The target is flavin reductase from Micromonospora.

Target sequence: MPKPSPHPDQPRPLAQPGRPAVTTHHPIKPDWTCGGCAGEWPCQTRRRELRAEYDRAPVSLALYLAAQLVDAAQDLAHVPAGHLHYRFLGGTR

Starting binder sequence: MKLEELKEEVDRLIWIFLEAKAKDLPTAFRIIRKEVPKSGLSRELLELIDRYIKEEGKDWKEFLKELAEIARKKEEEEEE

Computed backbone of the complex, before any changes:
Amino acid sequence: MPKPSPHPDQPRPLAQPGRPAVTTHHPIKPDWTCGGCAGEWPCQTRRRELRAEYDRAPVSLALYLAAQLVDAAQDLAHVPAGHLHYRFLGGTR
Amino acid sequence: MKLEELKEEVDRLIWIFLEAKAKDLPTAFRIIRKEVPKSGLSRELLELIDRYIKEEGKDWKEFLKELAEIARKKEEEEEE
């Protein structure tokens, strides 16, 4: 059984504003699902976290996601290139 | 090199990589070097690519991460 811990009913220090200290929304390889919400990574929540972390640095954000895309393409080789490109980089324009 | 040009160049690199289905950095960079005249890549980016070809154990993730740090520094300078 999960042990009682300071989890949902005890406030942890939230991720610091503009700088998430810890995220559960990391990619779970090789399927590249989100560890926090189980949808496709990057998920909506992770995209918001990254936009806050890369505030006023959209080129840096795009390059970070490009690095993730290159890594993901090795695991998701059967997904068409355009779909992967849009999935990772489509929102950084 | 301007920030928008860097982003466009990286996007071109990513498309070449994805369409070639390259499995590793040396393979991807070999393909990119064959495409250089069509790509329009800047001298600065080509020099960085050449450096990474010579460094064993590096991959696309580390290459692009280094570019992201360069871009972040440039973005901070432009904000000041």
């Amino acid at each position: 059984m999960p042990k009682p811990s300071p989890h949902p009913d005890q406030p942890r220090p939230l991720a610091q504003p503009g700088r998430p200290a810890v995220t559960t929304h990391h990619p779970i390889k090789p399927d590249w699902t989100c560890g926090g919400c189980a949808g496709e990574w990057p998920c909506q929540t992770r995209r918001r976290e990254l936009r806050a972390e890369y505030d006023r640095a959209p080129v840096s954000l795009a390059l970070y996601l490009a690095a993730q895309l290159v890594d993901a393409a090795q695991d998701l080789a059967h997904v068409p290139a355009g779909h992967l490109h849009y999935r990772f980089l489509g929102g950084t324009r | 090199m301007k920030l928008e040009e860097l982003k466009e160049e990286v996007d071109r690199l990513i498309w070449i990589f994805l369409e070639a289905k390259a499995k590793d950095l040396p393979t991807a960079f070999r393909i990119i070097r064959k495409e250089v005249p069509k790509s329009g890549l800047s001298r600065e980016l080509l020099e960085l690519i050449d450096r990474y070809i010579k460094e064993e154990g590096k991959d696309w993730k580390e290459f692009l991460k280094e570019l992201a740090e360069i871009a972040r520094k440039k973005e901070e300078e432009e904000e000041e």

All structures and binding effects described here were computed, and none was measured.

The Ile14Tyr + Leu18Ile + Leu67Val variant's predicted affinity was far lower than that of the starting design. In binder helix 1, Ile14 had rested against target Ala66 and Leu69, and Leu18 against target Leu69, Ala81 and His85, while Leu67 in helix 4 met target Leu63. The variant could not be placed reliably. Reshaping these hydrophobic side chains together may have spoiled the fit, and the starting design remained the running best.

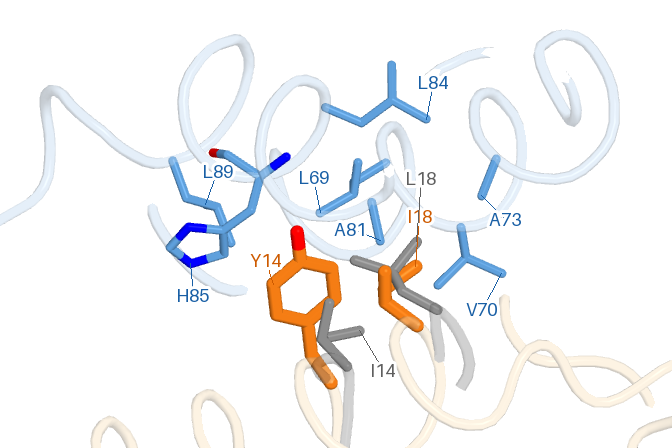
Ile14Tyr and Leu18Ile near target Leu69, Ala81 and His85, with old side chains gray, new ones orange and target residues blue. The close-ups each come from a single predicted structure, whose polar contacts are dashed; the text counts only contacts that most of the models share.

Lys7Leu + Val36Leu was predicted to be about neutral for binding and was not kept. Lys7, in helix 1, had lain against target Val59 and Ala62 and hydrogen-bonded to the backbone of target Thr92. Leucine cannot make that side-chain bond and only grazed this patch, so the lysine's contacts may have been worth little. Position 36, in helix 2, had no lasting target contact either way.

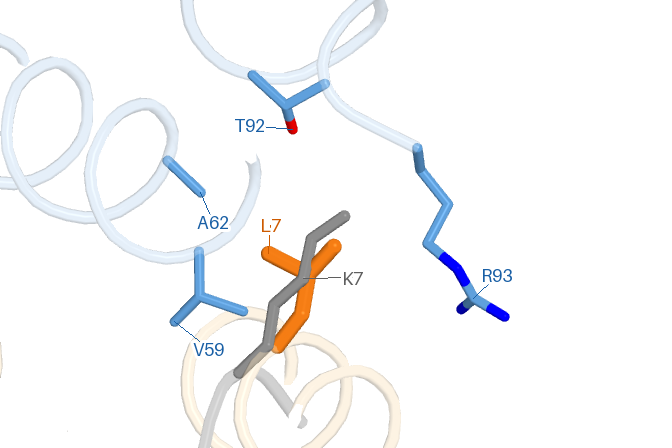
Lys7Leu beside target Val59, Ala62, Thr92 and Arg93.

The binder was altered by Glu4Asp + Lys7Tyr + Glu8Asp, and its modelled grip tightened. Tyr7 settled against target Ala62, Thr92 and Arg93 and hydrogen-bonded to Thr92, although binder Ile14 lost touch with target Leu69. Tyrosine offers a broad ring with a polar tip, a plausible match for this partly polar patch. Neither aspartate made steady contact, but the ring was not tested alone. All three replacements entered the running best.

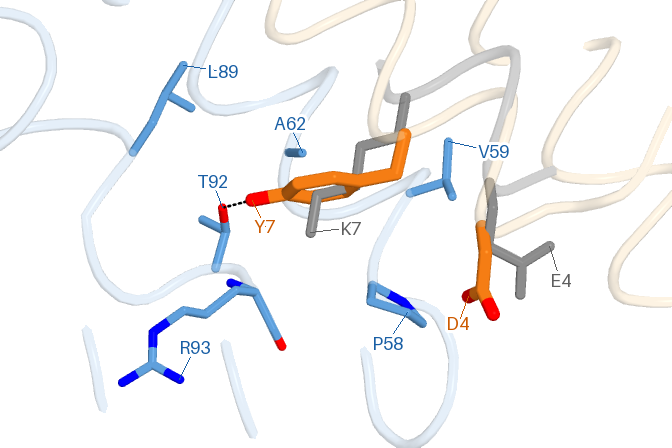
Lys7Tyr and Glu4Asp near target Ala62, Thr92 and Arg93.

Compared with the running best, the Leu3Ser + Ile14Val variant had higher predicted affinity, and it was carried forward. Both helix 1 side chains shrank: Ser3 only brushed target Val59, where leucine had packed, and Val14 kept target Leu89 but gave up Ala66. Meanwhile, binder Tyr7 reached target Pro58, and binder Asp8 formed a salt bridge with target Arg93. Less bulk may have let the helix seat differently.

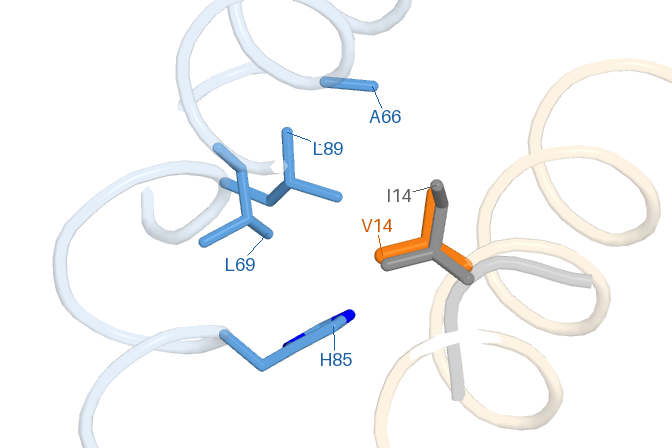
Ile14Val among target Ala66, Leu69, His85 and Leu89.

Trp60Phe + Arg72Lys, both in helix 4, was favorable for predicted binding and joined the running best. Phe60 covered target Val70 as tryptophan had, and Lys72, like arginine, hardly reached target Ser60. The new contact was between binder Lys61 and target Val70. Perhaps the smaller ring made room for its neighbor, though the two replacements were not separated.

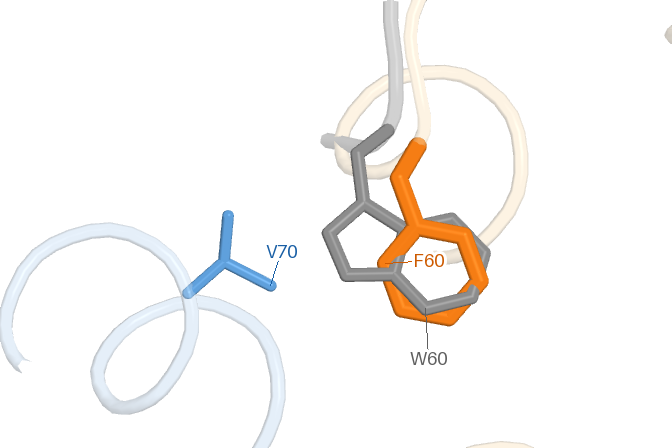
Trp60Phe against target Val70.

With Asp4Lys + Tyr7Leu + Val14Ile, the binder's computed grip loosened greatly, and the variant was dropped. Tyr7 had spanned target Pro58, Val59, Ala62, Thr92 and Arg93, whereas Leu7 held only Val59 and lacked the hydrogen bond to Thr92. Lys4 lost the aspartate's faint contact with target Arg93 and brought a like charge to that region. Ile14 regained target Ala66, which evidently did not compensate.

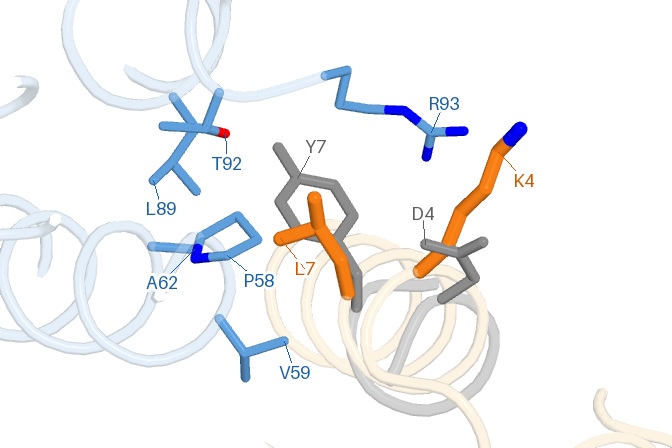
Tyr7Leu and Asp4Lys near target Val59, Thr92 and Arg93.

The Phe17Lys + Ala68Pro variant was expected to bind far more weakly than the running best. Lys17, in helix 1, abandoned the hydrophobic contact that phenylalanine had made with target Val70. Pro68 still met target Leu63, but proline lacks the backbone NH needed within a helix and may have distorted helix 4. Binder Tyr7 also left target Pro58 and Val59, and binder Lys61 left target Val70. Neither replacement was kept.

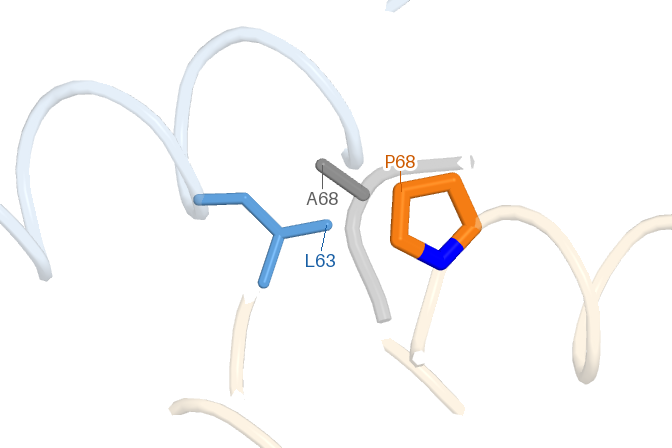
Ala68Pro beside target Leu63.

Asp8Trp + Leu18Val + Glu75Trp was highly unfavorable for predicted binding and was discarded. Asp8 had paired with target Arg93, and Leu18 had leaned on target Leu69 and His85. Glu75, in helix 4, had lain against target Ala57 and Val59 while hydrogen-bonding to the backbone of Val59 and Ser60 and to the Ser60 side chain. No dependable complex emerged, so the cost of losing either carboxylate or shortening the leucine could not be singled out.

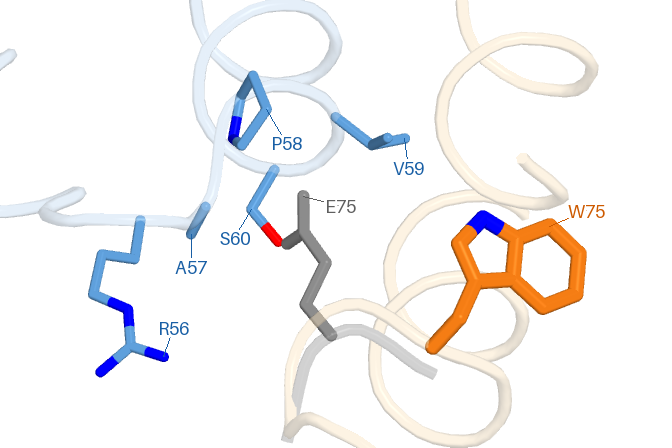
Glu75Trp near target Ala57, Val59 and Ser60, with the variant laid onto the earlier design's pose.

The binder received Lys72His + Glu75Val, and its modelled hold became much weaker, leaving the running best unchanged. Neither new side chain stayed in contact with the target. Lys72 had only skimmed target Ser60, so Glu75 was the likelier loss. Target Val59 and Ser60 lie at the start of a helix, where backbone NH groups lack partners. A carboxylate can cap those groups, and valine cannot.

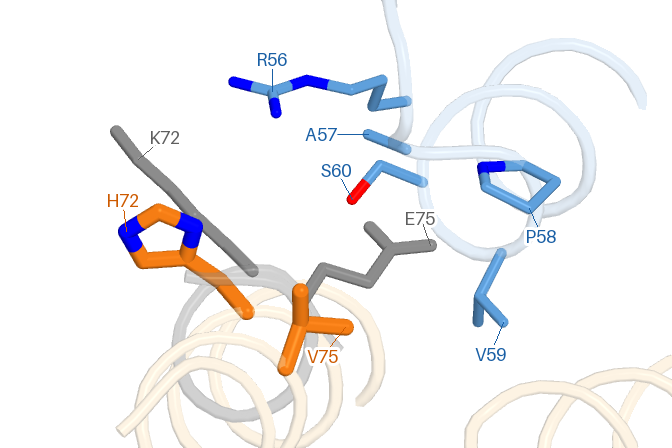
Glu75Val and Lys72His near target Ala57, Val59 and Ser60.

Predicted affinity for the Asp4Glu + Glu75Ile + Glu79Asp variant fell far below that of the running best, and it was set aside. Glu4 gained a salt bridge with target Arg93, while Asp79, in the binder's tail, lost a marginal approach to target Asp55 and Arg56. Ile75 still packed against target Val59 but made no hydrogen bonds, and binder Ala71 lost Val59. Hydrophobic contact apparently could not stand in for the cap.

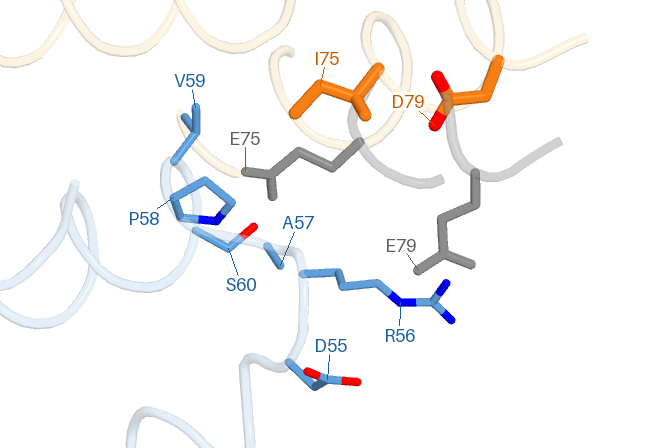
Glu75Ile and Glu79Asp near target Asp55, Arg56, Val59 and Ser60.

Leu18Arg + Leu67Met was computed to be very unfavorable for binding and was not retained. The leucines had covered target Leu69 and His85 from helix 1 and target Leu63 from helix 4, and the variant had no trustworthy bound arrangement. Arginine may have been a poor match for a largely nonpolar spot, though the more flexible methionine could also have contributed.

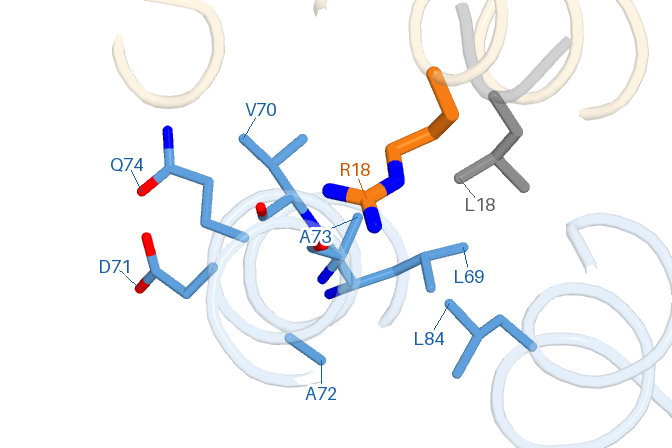
Leu18Arg near target Leu69, Val70 and Ala73, with the variant laid onto the earlier design's pose.

The binder was changed by Glu19Asp + Glu75Ala, which loosened its predicted grip sharply, so the running best stood. Asp19, in helix 1, gave up only a glancing contact with target Ala81. Ala75 lost all of the glutamate's packing and hydrogen bonds, and binder Lys61 slipped off target Val70. Since a small side chain also fared badly at 75, the missing carboxylate seemed a better explanation than crowding.

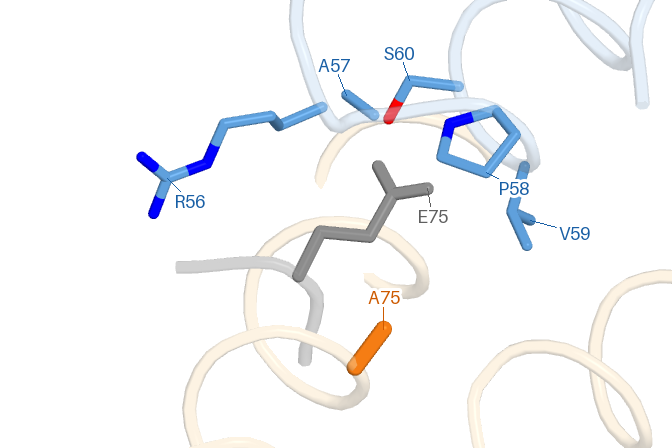
Glu75Ala near target Ala57, Val59 and Ser60.

The Asp8Glu + Lys21Gly variant showed much lower modelled affinity than the running best and was dropped. The contacts did not explain this: Glu8 preserved the salt bridge to target Arg93, binder Asp4 gained one to the same arginine, and position 21 had no steady contact before or after. Glycine might have made the loop after helix 1 too flexible.

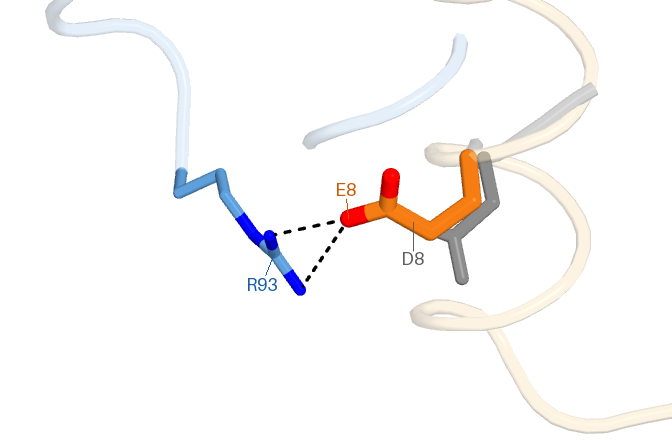
Asp8Glu beside target Arg93.

Pro26Leu + Lys74Ile was predicted to favor binding, and both replacements were carried forward. Neither position, in helices 2 and 4 respectively, made lasting contact with the target in either form. Any benefit was presumably indirect, perhaps through the binder's own helices or their packing.

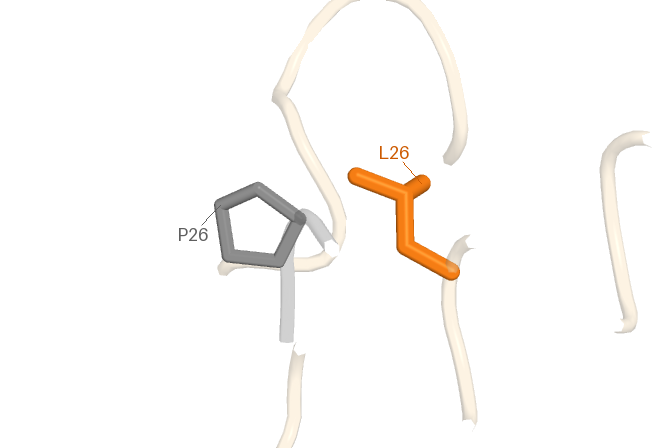
Pro26Leu, with the old binder laid onto the new pose and no target residue close enough to draw.

After Asp8Glu + Glu79Ala, the binder's expected grip was much as before, and the running best was retained. Glu8 again paired with target Arg93, while Ala79 just grazed target Arg56 and no longer reached Asp55. Either acid therefore seemed acceptable at position 8. That pointed to Lys21Gly as the cause of the earlier drop, although the background had since changed.

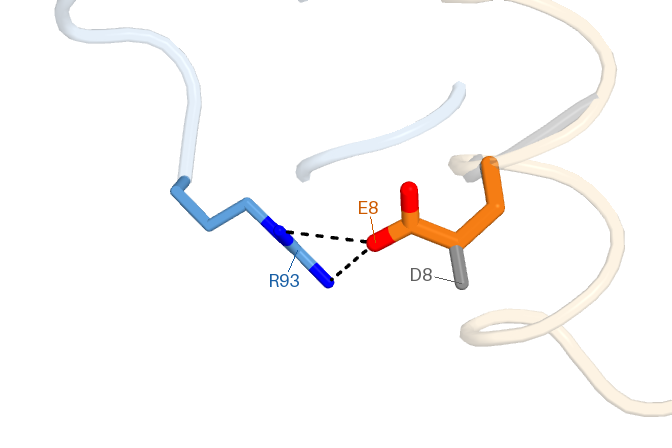
Asp8Glu next to target Arg93.

For the Asp4Ser + Tyr7Ala variant, predicted affinity was lower than for the running best, and it was not adopted. Ser4 no longer approached target Arg93, and Ala7 kept only target Val59, losing the ring's wide coverage and its hydrogen bonds to target Thr92 and the Arg93 backbone. Contacts shifted elsewhere too: binder Trp15 gained target Ala81, for example, while binder Val14 lost target Leu89. This rearrangement may have cushioned the loss.

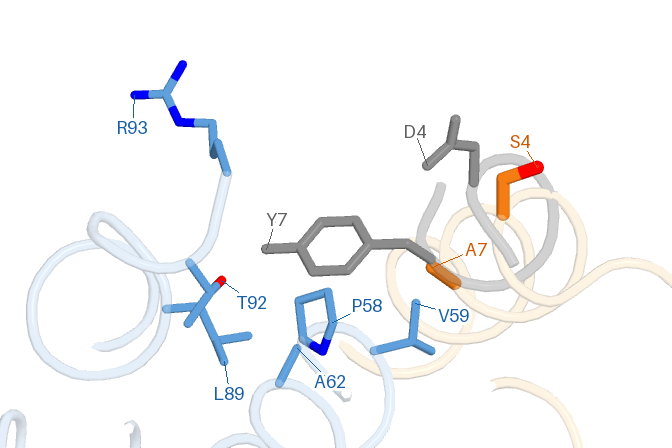
Tyr7Ala and Asp4Ser near target Val59, Thr92 and Arg93.

Asp4Glu + Leu18Phe + Ala71Pro was strongly unfavorable for computed binding and was discarded. Asp4 had only brushed target Arg93, Leu18 had fitted against target Leu69 and His85, and Ala71 had touched target Val59. The variant could not be positioned with confidence. Phenylalanine may have fitted poorly where leucine sat, or proline may have bent helix 4 one turn before binder Glu75.

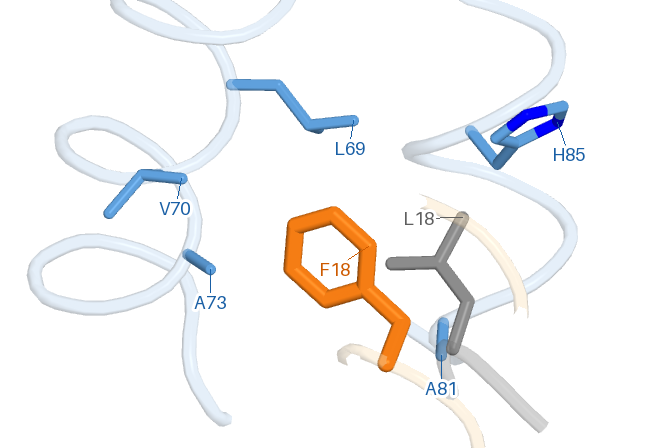
Leu18Phe near target Leu69, Ala81 and His85.

The binder was altered by Pro37Lys + Arg43Pro, and its predicted grip tightened, making this the running best. Positions 37, in helix 2, and 43, in helix 3, had no steady target contacts before or after, so the interface offered no explanation. Proline is often tolerated at the beginning of a helix, and moving it there might have suited the fold.

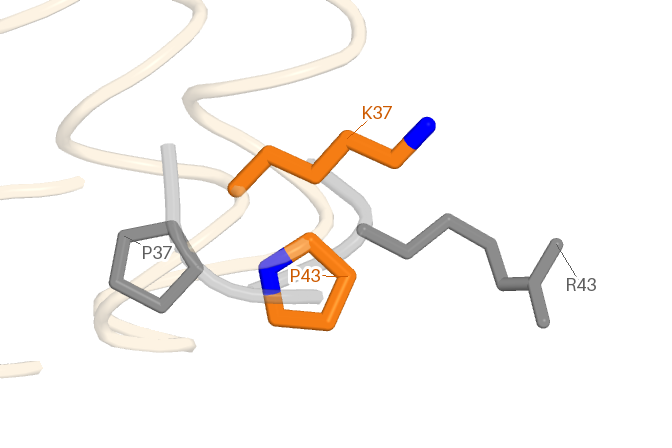
Pro37Lys and Arg43Pro, with the old binder laid onto the new pose and no target residue close enough to draw.

That variant was the best overall, with a confidently modelled interface and far better predicted binding than the start. It carried Leu3Ser + Glu4Asp + Lys7Tyr + Glu8Asp + Ile14Val + Pro26Leu + Pro37Lys + Arg43Pro + Trp60Phe + Arg72Lys + Lys74Ile.

Final binder sequence: MKSDELYDEVDRLVWIFLEAKAKDLLTAFRIIRKEVKKSGLSPELLELIDRYIKEEGKDFKEFLKELAEIAKKIEEEEEE

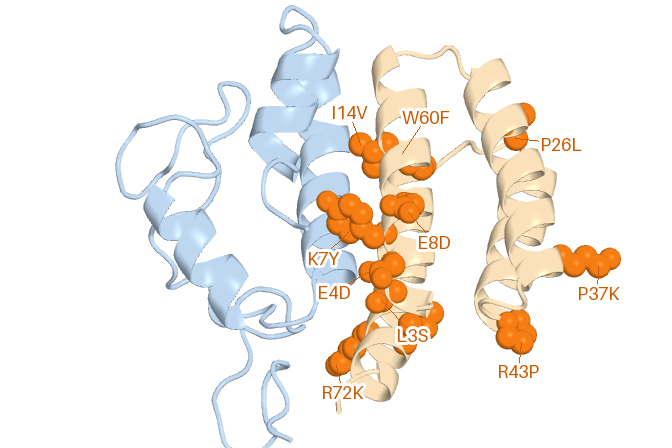
The whole final complex, with the target pale blue, the binder pale orange and side chains that differ from the start as orange spheres.

For this target, the predictions favor a hydrophobic face built from binder helices 1 and 4. Binder Leu6 and Ala71 covered target Val59, while binder Val10, Leu64, Leu67 and Ala68 surrounded target Leu63. Binder Phe17 and Phe60 met target Val70, binder Val14 met target Leu89, and binder Leu18 met target Leu69 and His85. Every variant that replaced Leu18 lost a reliable pose, though each carried other replacements too.

Around that face, the predictions favor well-placed polar groups: glutamate at binder position 75 to cap the target helix at Val59 and Ser60, tyrosine at 7 to span target Pro58, Val59, Ala62, Thr92 and Arg93, and acids at 4 and 8 to pair with that arginine. Binder Asp11 and Trp15 hydrogen-bonded to target His85, and binder Lys61 paired with target Asp71, but none of these was varied. Bearing in mind that replacements always came in groups, the predictions argue against nonpolar residues at 75, trading the tyrosine for leucine or alanine, positive charge at 17 or 18, proline within helix 4, and glycine at 21.